# Editing a nanobody against the methyltransferase RlmH

The target is the 23S rRNA methyltransferase RlmH from Clostridiaceae: MTIHLLCLGTLKENYLKDAQRDLVASLVRKNGINSCQIIEFNEEPLNEQASQGQIQSALAMEATRIREKIPKNARLICLDINGKPAKPDFFAAVRTKMQDIGQTDLVLIIGGSNGIHESLKRQAKHRISFSHLTYPHQLFRIALLEALALYL

The starting binder is this nanobody: QVQLVESGGGSVQAGGSLRLSCAASGQTIIIFVMGWFRQAPGKEREGVAALRILLGVPYYADSVKGRFTVSLDNAKNTVYLQMNSLKPEDTALYYCAAALLPRRGGLRPANYAYWGQGTQVTVSA

Here is the predicted structure of the unmutated complex.
């Protein structure tokens, strides 16, 4: 299995980069996990006074760039605050299903400050949340990697 | 730099309860795992409980499972150890510890970078 983590934004602090590297190393040591690829995308710039229409246009442009990096026949998961809360058994069940149908690519999308465009959410097989307290955007990626390392 | 301060220790009779607190302060570095450890006189320091902060996932030593509960208060940046059904064997100096890498943690002291000074728990028969 190849894991593709498609993230809006970059990690800015060294301790977060260290945590990411540590978790990716732990994740690829799991049996049946071949690699974990992380692709960072820039958020489309918006001013503080942006209208909902301007926000939706920015999200659509982000979605276009993200979609170009989704492999064919991939299982797609969107991280969405309004998604179904992920229990520990969710990731193991996804892995089992992918094995059953011969799916080799798992794609997880982490949106930026304004979330993920609806077109990507509709394309996703799963829309999940962690039901955690509000994290700074960069910590959410680390929490997701930790969950994958533990439960996938 | 991370500073850890334990509180809530004391003396109780067997069957009693105590709640320990560990307040974290200092630099804005994220703590990924908080651990509780104990050391009785003449014994090695042993792991009691740990909490993965981002996921809220706890670990417990077999000797305390079902009796102790670890929890987090995000608003106060404080981790608690609720100790119920206390036994004389639980008498020890209790430490909290912090790990700054997510896969570091569990119940091994060597995985923790920062330590509190400890709070005494004494359980009389």
């Amino acid at each position: 299995m190849t894991i593709h983590l498609l993230c809006l934004g970059t990690l800015k602090e060294n301790y977060l980069k260290d945590a990411q590297r540590d978790l990716v190393a732990s994740l690829v040591r799991k049996n049946g996990i071949n690699s974990c690829q992380i692709i960072e995308f820039n958020e489309e710039p918006l001013n503080e006074q942006a209208s909902q229409g301007q926000i939706q246009s920015a999200l659509a442009m982000e979605a276009t760039r993200i979609r170009e990096k989704i492999p064919k026949n991939a299982r797609l998961i969107c991280l969405d605050i309004n998604g179904k809360p992920a229990k520990p058994d969710f990731f193991a069940a996804v892995r089992t299903k992918m094995q059953d149908i011969g799916q080799t690519d798992l794609v997880l999308i982490i949106g930026g400050s304004n979330g993920i465009h609806e077109s990507l959410k509709r394309q996703a097989k799963h829309r999940i949340s962690f039901s955690h307290l509000t994290y700074p955007h960069q910590l959410f990626r680390i929490a997701l990697l930790e969950a994958l390392a533990l439960y996938l | 730099q991370v500073q850890l301060v334990e509180s809530g220790g004391g003396s109780v009779q067997a069957g009693g309860s105590l709640r320990l607190s560990c307040a974290a302060s200092g630099q804005t570095i994220i703590i990924f795992v908080m651990g509780w450890f104990r050391q009785a006189p003449g014994k090695e320091r042993e792991g009691v409980a740990a909490l993965r902060i981002l996921l809220g996932v706890p670990y417990y030593a077999d000797s305390v499972k079902g009796r102790f509960t670890v929890s987090l208060d995000n608003a106060k940046n404080t981790v608690y150890l609720q100790m119920n059904s206390l036994k004389p064997e639980d008498t020890a100096l209790y430490y909290c510890a912090a790990a700054l890498l997510p896969r570091r943690g569990g119940l091994r002291p060597a995985n923790y970078a920062y330590w509190g000074q400890g709070t005494q728990v004494t359980v009389s028969a």

The site is mostly helical. The binder's CDR1 loop covers target residues Y15, A19, L139 and I142. CDR2 lies against the target's Y135 and the stretch from I142 to L150, largely nonpolar apart from E146, while CDR3 meets the target's acidic D18 and D22.

All structures and binding changes here are computed predictions, not laboratory observations. Numbering runs sequentially along each chain, without an antibody scheme. Edited residues belong to the binder, and the residues they touch belong to the target. Each mutant is built on and compared with the best design so far, the template.

## I30Y + L54I + L55T

I30 touches Y15 and L139. L54 rests on Y135, I142 and A143, and L55 on A143, E146 and A147. What happens when all three change?

The mutant is far less likely to bind, by the model, which cannot place it reliably. Isoleucine and threonine branch near the backbone and may fit less well than leucine.

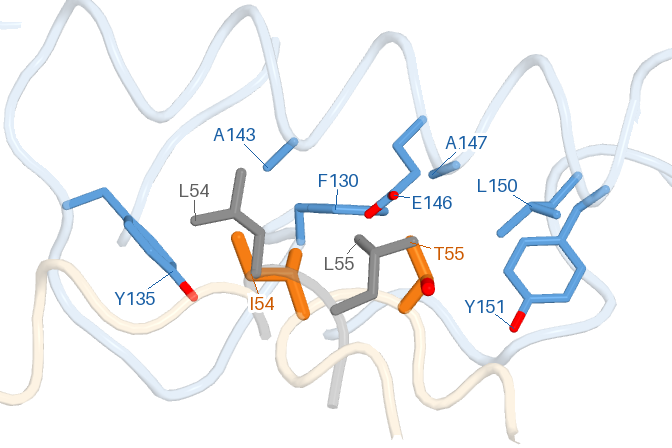
L54I and L55T near target Y135, A143 and E146, with old side chains gray, new ones orange and target residues blue. Each close-up shows one of several predicted models, with close polar atoms joined by dashes; the description keeps to bonds found in a majority of the models.

## I30L

What if I30, against Y15 and L139, simply becomes its isomer leucine?

This is expected to help, and the mutant becomes the template. L30 keeps only Y15, but the binder's F32 now reaches Y15 too, and its L101 gains D22. Moving the branch may let neighboring side chains settle better.

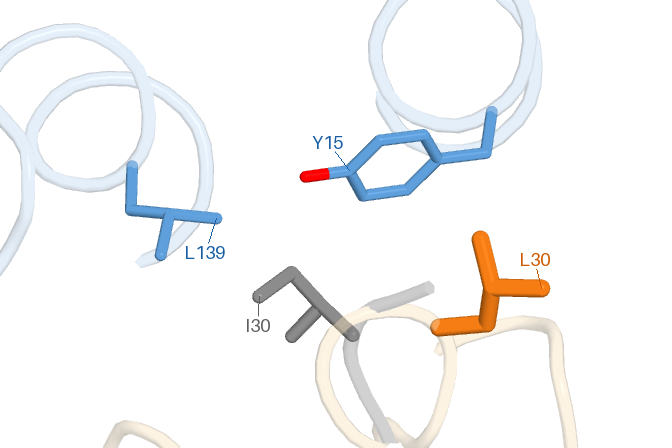
I30L beside target Y15 and L139.

## L30K + R52K + P102W

L30 touches Y15, R52 forms a salt bridge with E146 and leans on L150, and P102 covers A19 and L23. How do two lysines and a tryptophan fare?

Together they are expected to hurt. K30 still meets Y15, and W102 contacts D22, L23 and S26 and hydrogen-bonds to E146. However, K52 only grazes E146, and the binder's L101 loses D18 and D22. Those losses may outweigh the tryptophan's gains.

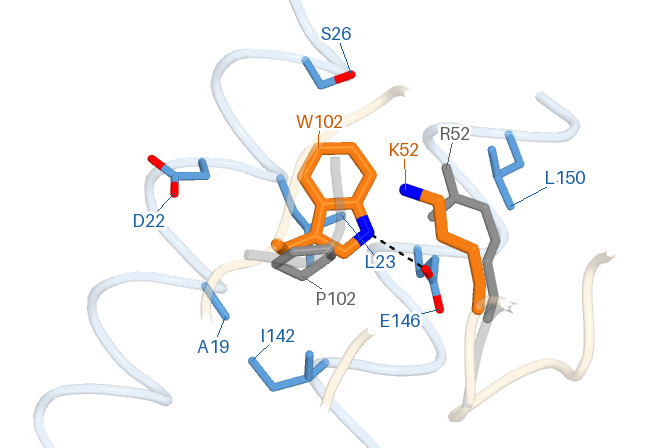
P102W and R52K near target D22, L23 and E146.

## F32Y + L55I + R103K

F32 sits on Y15, A19 and I142, and L55 on A143, E146 and A147. R103 touches S26 and D22, hydrogen-bonding to the latter through its backbone. Are close chemical relatives interchangeable here?

By the model, binding becomes much less likely, and no dependable pose emerges. Tyrosine's hydroxyl may be awkward in a nonpolar spot, though no edit is isolated.

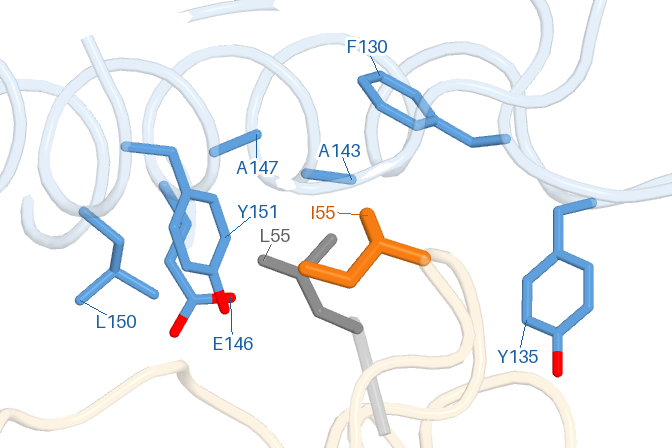
L55I beside target A143, E146 and A147.

## L101Y

L101 lies against D18 and D22. What does a tyrosine do there?

It is expected to hurt badly. Y101 hardly reaches either aspartate, suggesting that its rigid ring cannot follow this surface as a more flexible chain can.

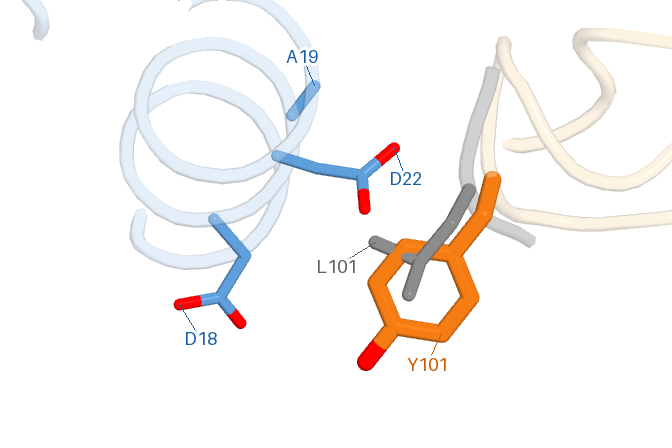
L101Y near target D18, A19 and D22.

## L30Y + R52N + L54I

L30 meets Y15, R52 pairs with E146, and L54 nestles among Y135, L139, I142 and A143. What comes of changing size, charge and branching together?

This mutant is much less likely to bind, by the model, and its position is uncertain. One plausible cost is the salt bridge, which short, neutral asparagine cannot make.

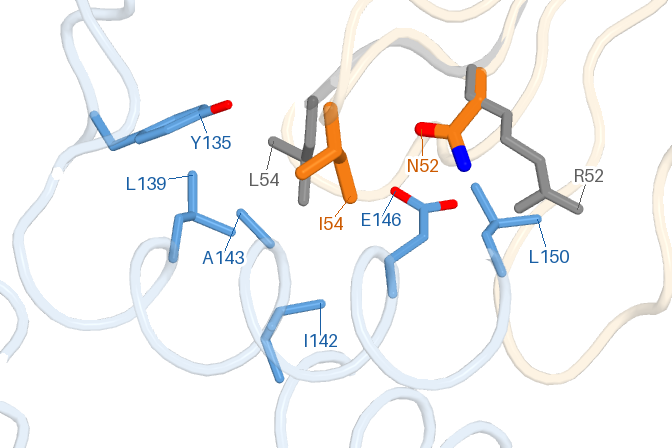
L54I and R52N laid onto the template's pose, near target Y135, I142 and E146.

## I29F + L30I + P102F

I29 and L30 both touch Y15, while P102 contacts A19 and L23. What about two phenylalanines, with position 30 back to isoleucine?

The combination is expected to hurt greatly, leaving no trustworthy structure. It undoes a favorable edit, but the effect of either ring cannot be separated from that.

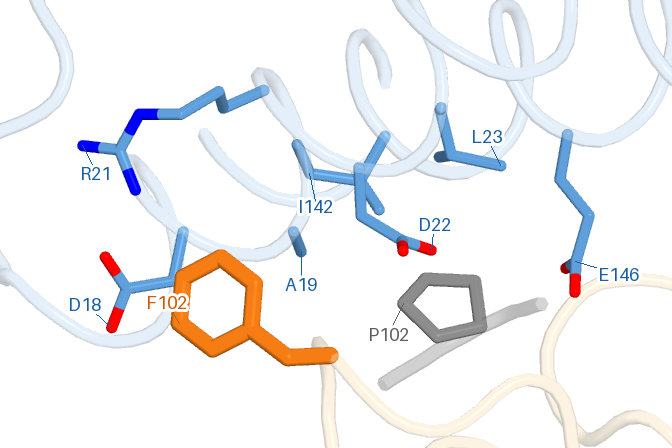
P102F laid onto the template's pose, near target A19, L23 and I142.

## L55W + P102M + R103I

L55 lies over A143, E146 and A147, P102 over A19 and L23, and R103 against D22 and S26. How does the site take more hydrophobic bulk?

Binding is far less likely, by the model, and the contacts cannot be read reliably. Tryptophan may crowd the helix, and isoleucine removes a positive charge near the target's D22.

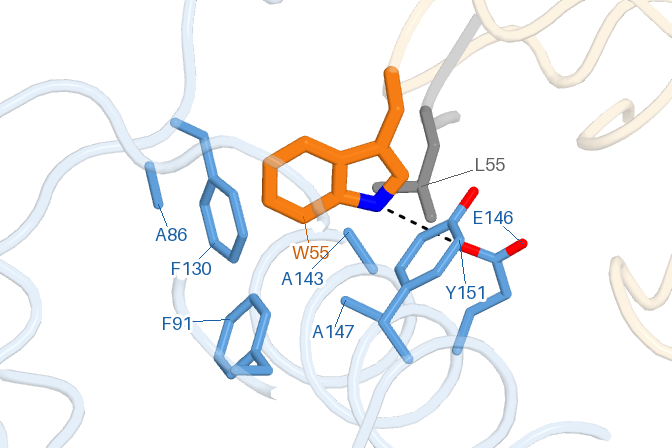
L55W among target F130, A143, A147 and Y151.

## L55N + P102K + R103S

What if the same positions turn polar, with L55 facing A143 and A147, P102 facing A19 and L23, and R103 facing D22?

These edits are expected to hurt severely, and no clear pose results. Burying asparagine and lysine against nonpolar side chains would probably strip away their water with little in return.

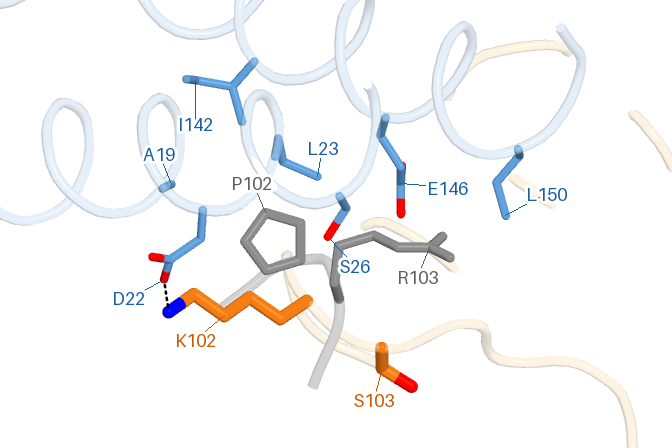
P102K and R103S near target A19, D22 and L23.

## R52W + L54Y + L55M

In CDR2, R52 pairs with E146, while L54 and L55 share A143 and cover its neighbors. What do two aromatics and a methionine bring?

By the model, they make binding much less likely, with no settled placement. Losing the charge pair and crowding the loop are both possible causes.

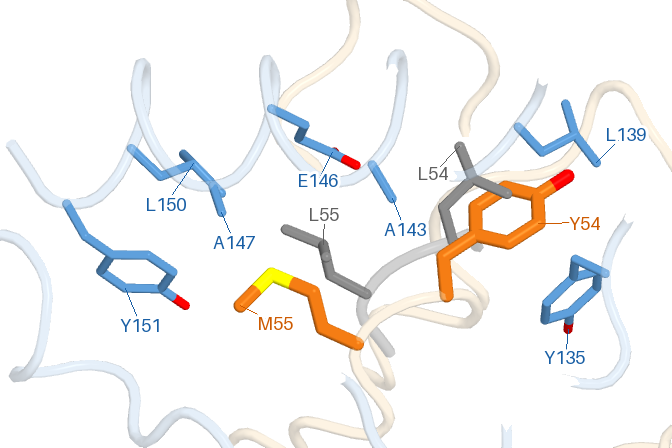
L54Y and L55M beside target Y135, A143 and A147.

## L54P + L55F + P102E

L54 hydrogen-bonds through its backbone to Y135, L55 covers A143 and A147, and P102 touches A19 and L23. How do proline, phenylalanine and glutamate compare?

They are expected to hurt a great deal, and the pose is unresolved. Proline could distort the backbone at 54, while glutamate may be repelled by the target's D22 and E146.

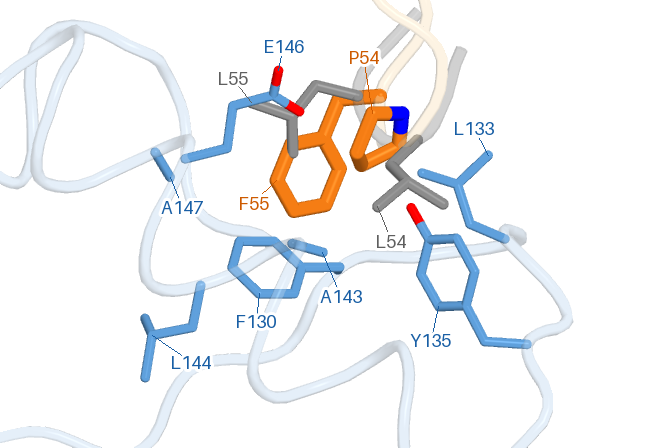
L55F and L54P laid onto the template's pose, near target F130, Y135 and A143.

## L30V + R52L + V57L

L30 contacts Y15, R52 holds E146 and L150, and V57 just brushes Y151. What follows from this aliphatic set?

The mutant is far less likely to bind, by the model, and sits differently. V30 has no stable contact, L52 touches E146 and A147, and L57 meets F130 and Y151. The new packing apparently cannot replace the salt bridge and the Y15 contact.

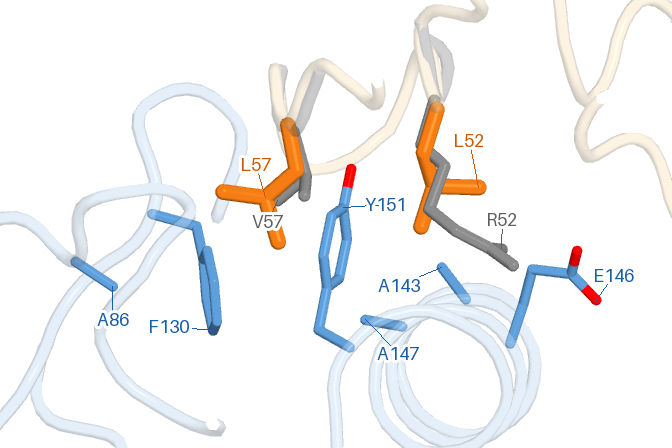
R52L and V57L near target F130, E146 and Y151, with the old binder laid onto the new pose.

## I29N + L54P + P102R

I29 touches Y15, L54 bonds to Y135, and P102 rests on A19 and L23. What happens with asparagine, proline and arginine in their places?

The trio is expected to hurt sharply, and no reliable complex forms. Proline is again a suspect, since it gives up leucine's reach and constrains the backbone.

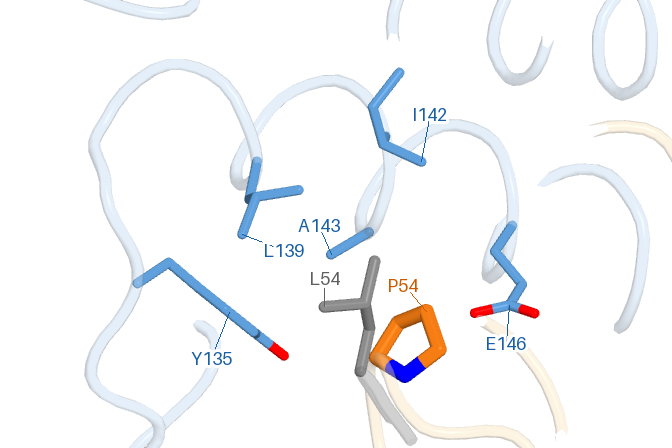
L54P laid onto the template's pose, near target Y135, L139 and I142.

## L55F + L101I + P102L

L55 meets A143, E146 and A147, L101 meets D18 and D22, and P102 meets A19 and L23. Does shape matter if all three stay nonpolar?

By the model it does: binding is much less likely, with no convincing pose. Phenylalanine may be too bulky at 55, though either CDR3 edit could contribute.

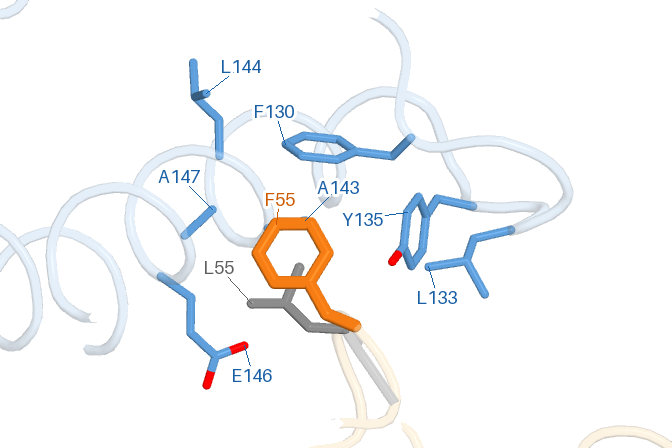
L55F laid onto the template's pose, near target F130, A143 and A147.

## I29S + L101R + P102F

I29 lies on Y15, L101 on D18 and D22, and P102 on A19 and L23. What about a small polar residue, a positive charge and a ring?

This set is expected to help and becomes the template. S29 only skims Y15. R101 keeps D18 and forms a salt bridge with D22, despite the target's R21 nearby. F102 retains A19 and L23, adds I142 and E146, and makes a backbone hydrogen bond to D22.

Elsewhere, the binder's R103 loses its backbone bond to D22, and its R104 approaches the target's like-charged R29. The new charge pair and wider packing probably outweigh these costs.

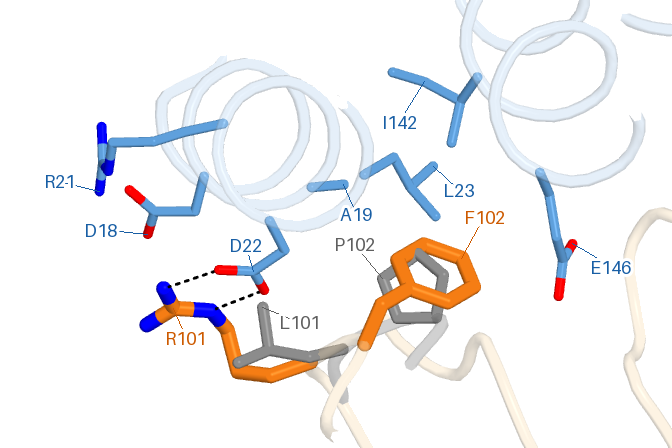
P102F and L101R among target D18, D22, L23 and I142.

## F102V

F102 spans A19, L23, I142 and E146. How does the smaller valine compare?

It is expected to hurt, so phenylalanine stays. V102 touches only A19 and L23 and lacks the backbone bond to D22, while the binder's R52, L54 and R101 each lose some packing. The ring's reach across the site seems to matter.

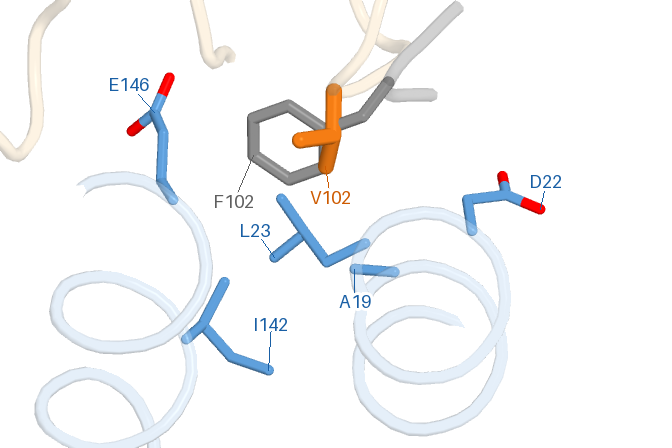
F102V near target A19, L23, I142 and E146.

## L30A + L100V + G106V

L30 touches Y15, whereas L100 and G106 in CDR3 make no lasting contact. What comes of trimming two side chains and adding one?

The mutant is more likely to bind, by the model, and becomes the template. A30 still touches Y15, and neither valine steadily engages the target, so the contacts do not explain the gain.

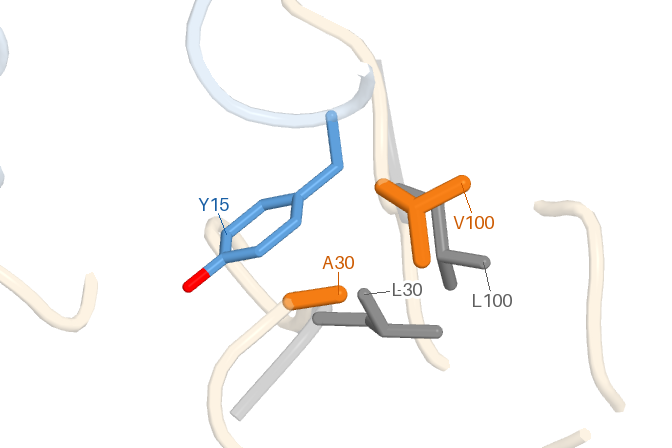
L30A and L100V, shown with target Y15.

## I29S + I30A + L100V + L101R + P102F + G106V

The best design carries these edits relative to the start and is far more likely to bind, by the model, with a confidently predicted interface.

Its sequence is: QVQLVESGGGSVQAGGSLRLSCAASGQTSAIFVMGWFRQAPGKEREGVAALRILLGVPYYADSVKGRFTVSLDNAKNTVYLQMNSLKPEDTALYYCAAAVRFRRGVLRPANYAYWGQGTQVTVSA

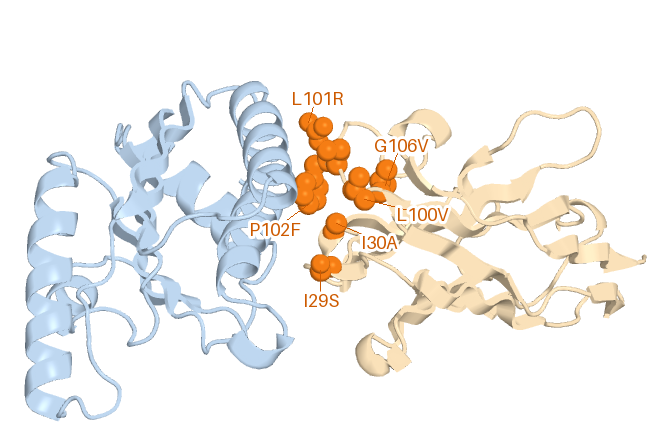
The whole final complex, with the target pale blue, the binder pale orange and side chains that differ from the start as orange spheres.

## What this target wants

The predictions favor nonpolar packing flanked by arginines that pair with the target's acids. In the binder's CDR2, that means R52 against target E146, with leucines at 54 and 55 covering target Y135, I142, A143 and A147. In CDR3, they favor phenylalanine at 102, bridging target A19 and L23 to I142, and arginine at 101 facing target D22, although that arginine is never tested alone. In CDR1, F32 covers target Y15, A19 and I142, while positions 29 and 30 can be small.

The predictions argue against tyrosine at binder position 101 and against shrinking F102 to valine. They also suggest leaving the binder's R52, L54 and L55 alone. Every mutant that changes one of them is expected to hurt, even with a conservative replacement, though each carries other edits that may share the blame.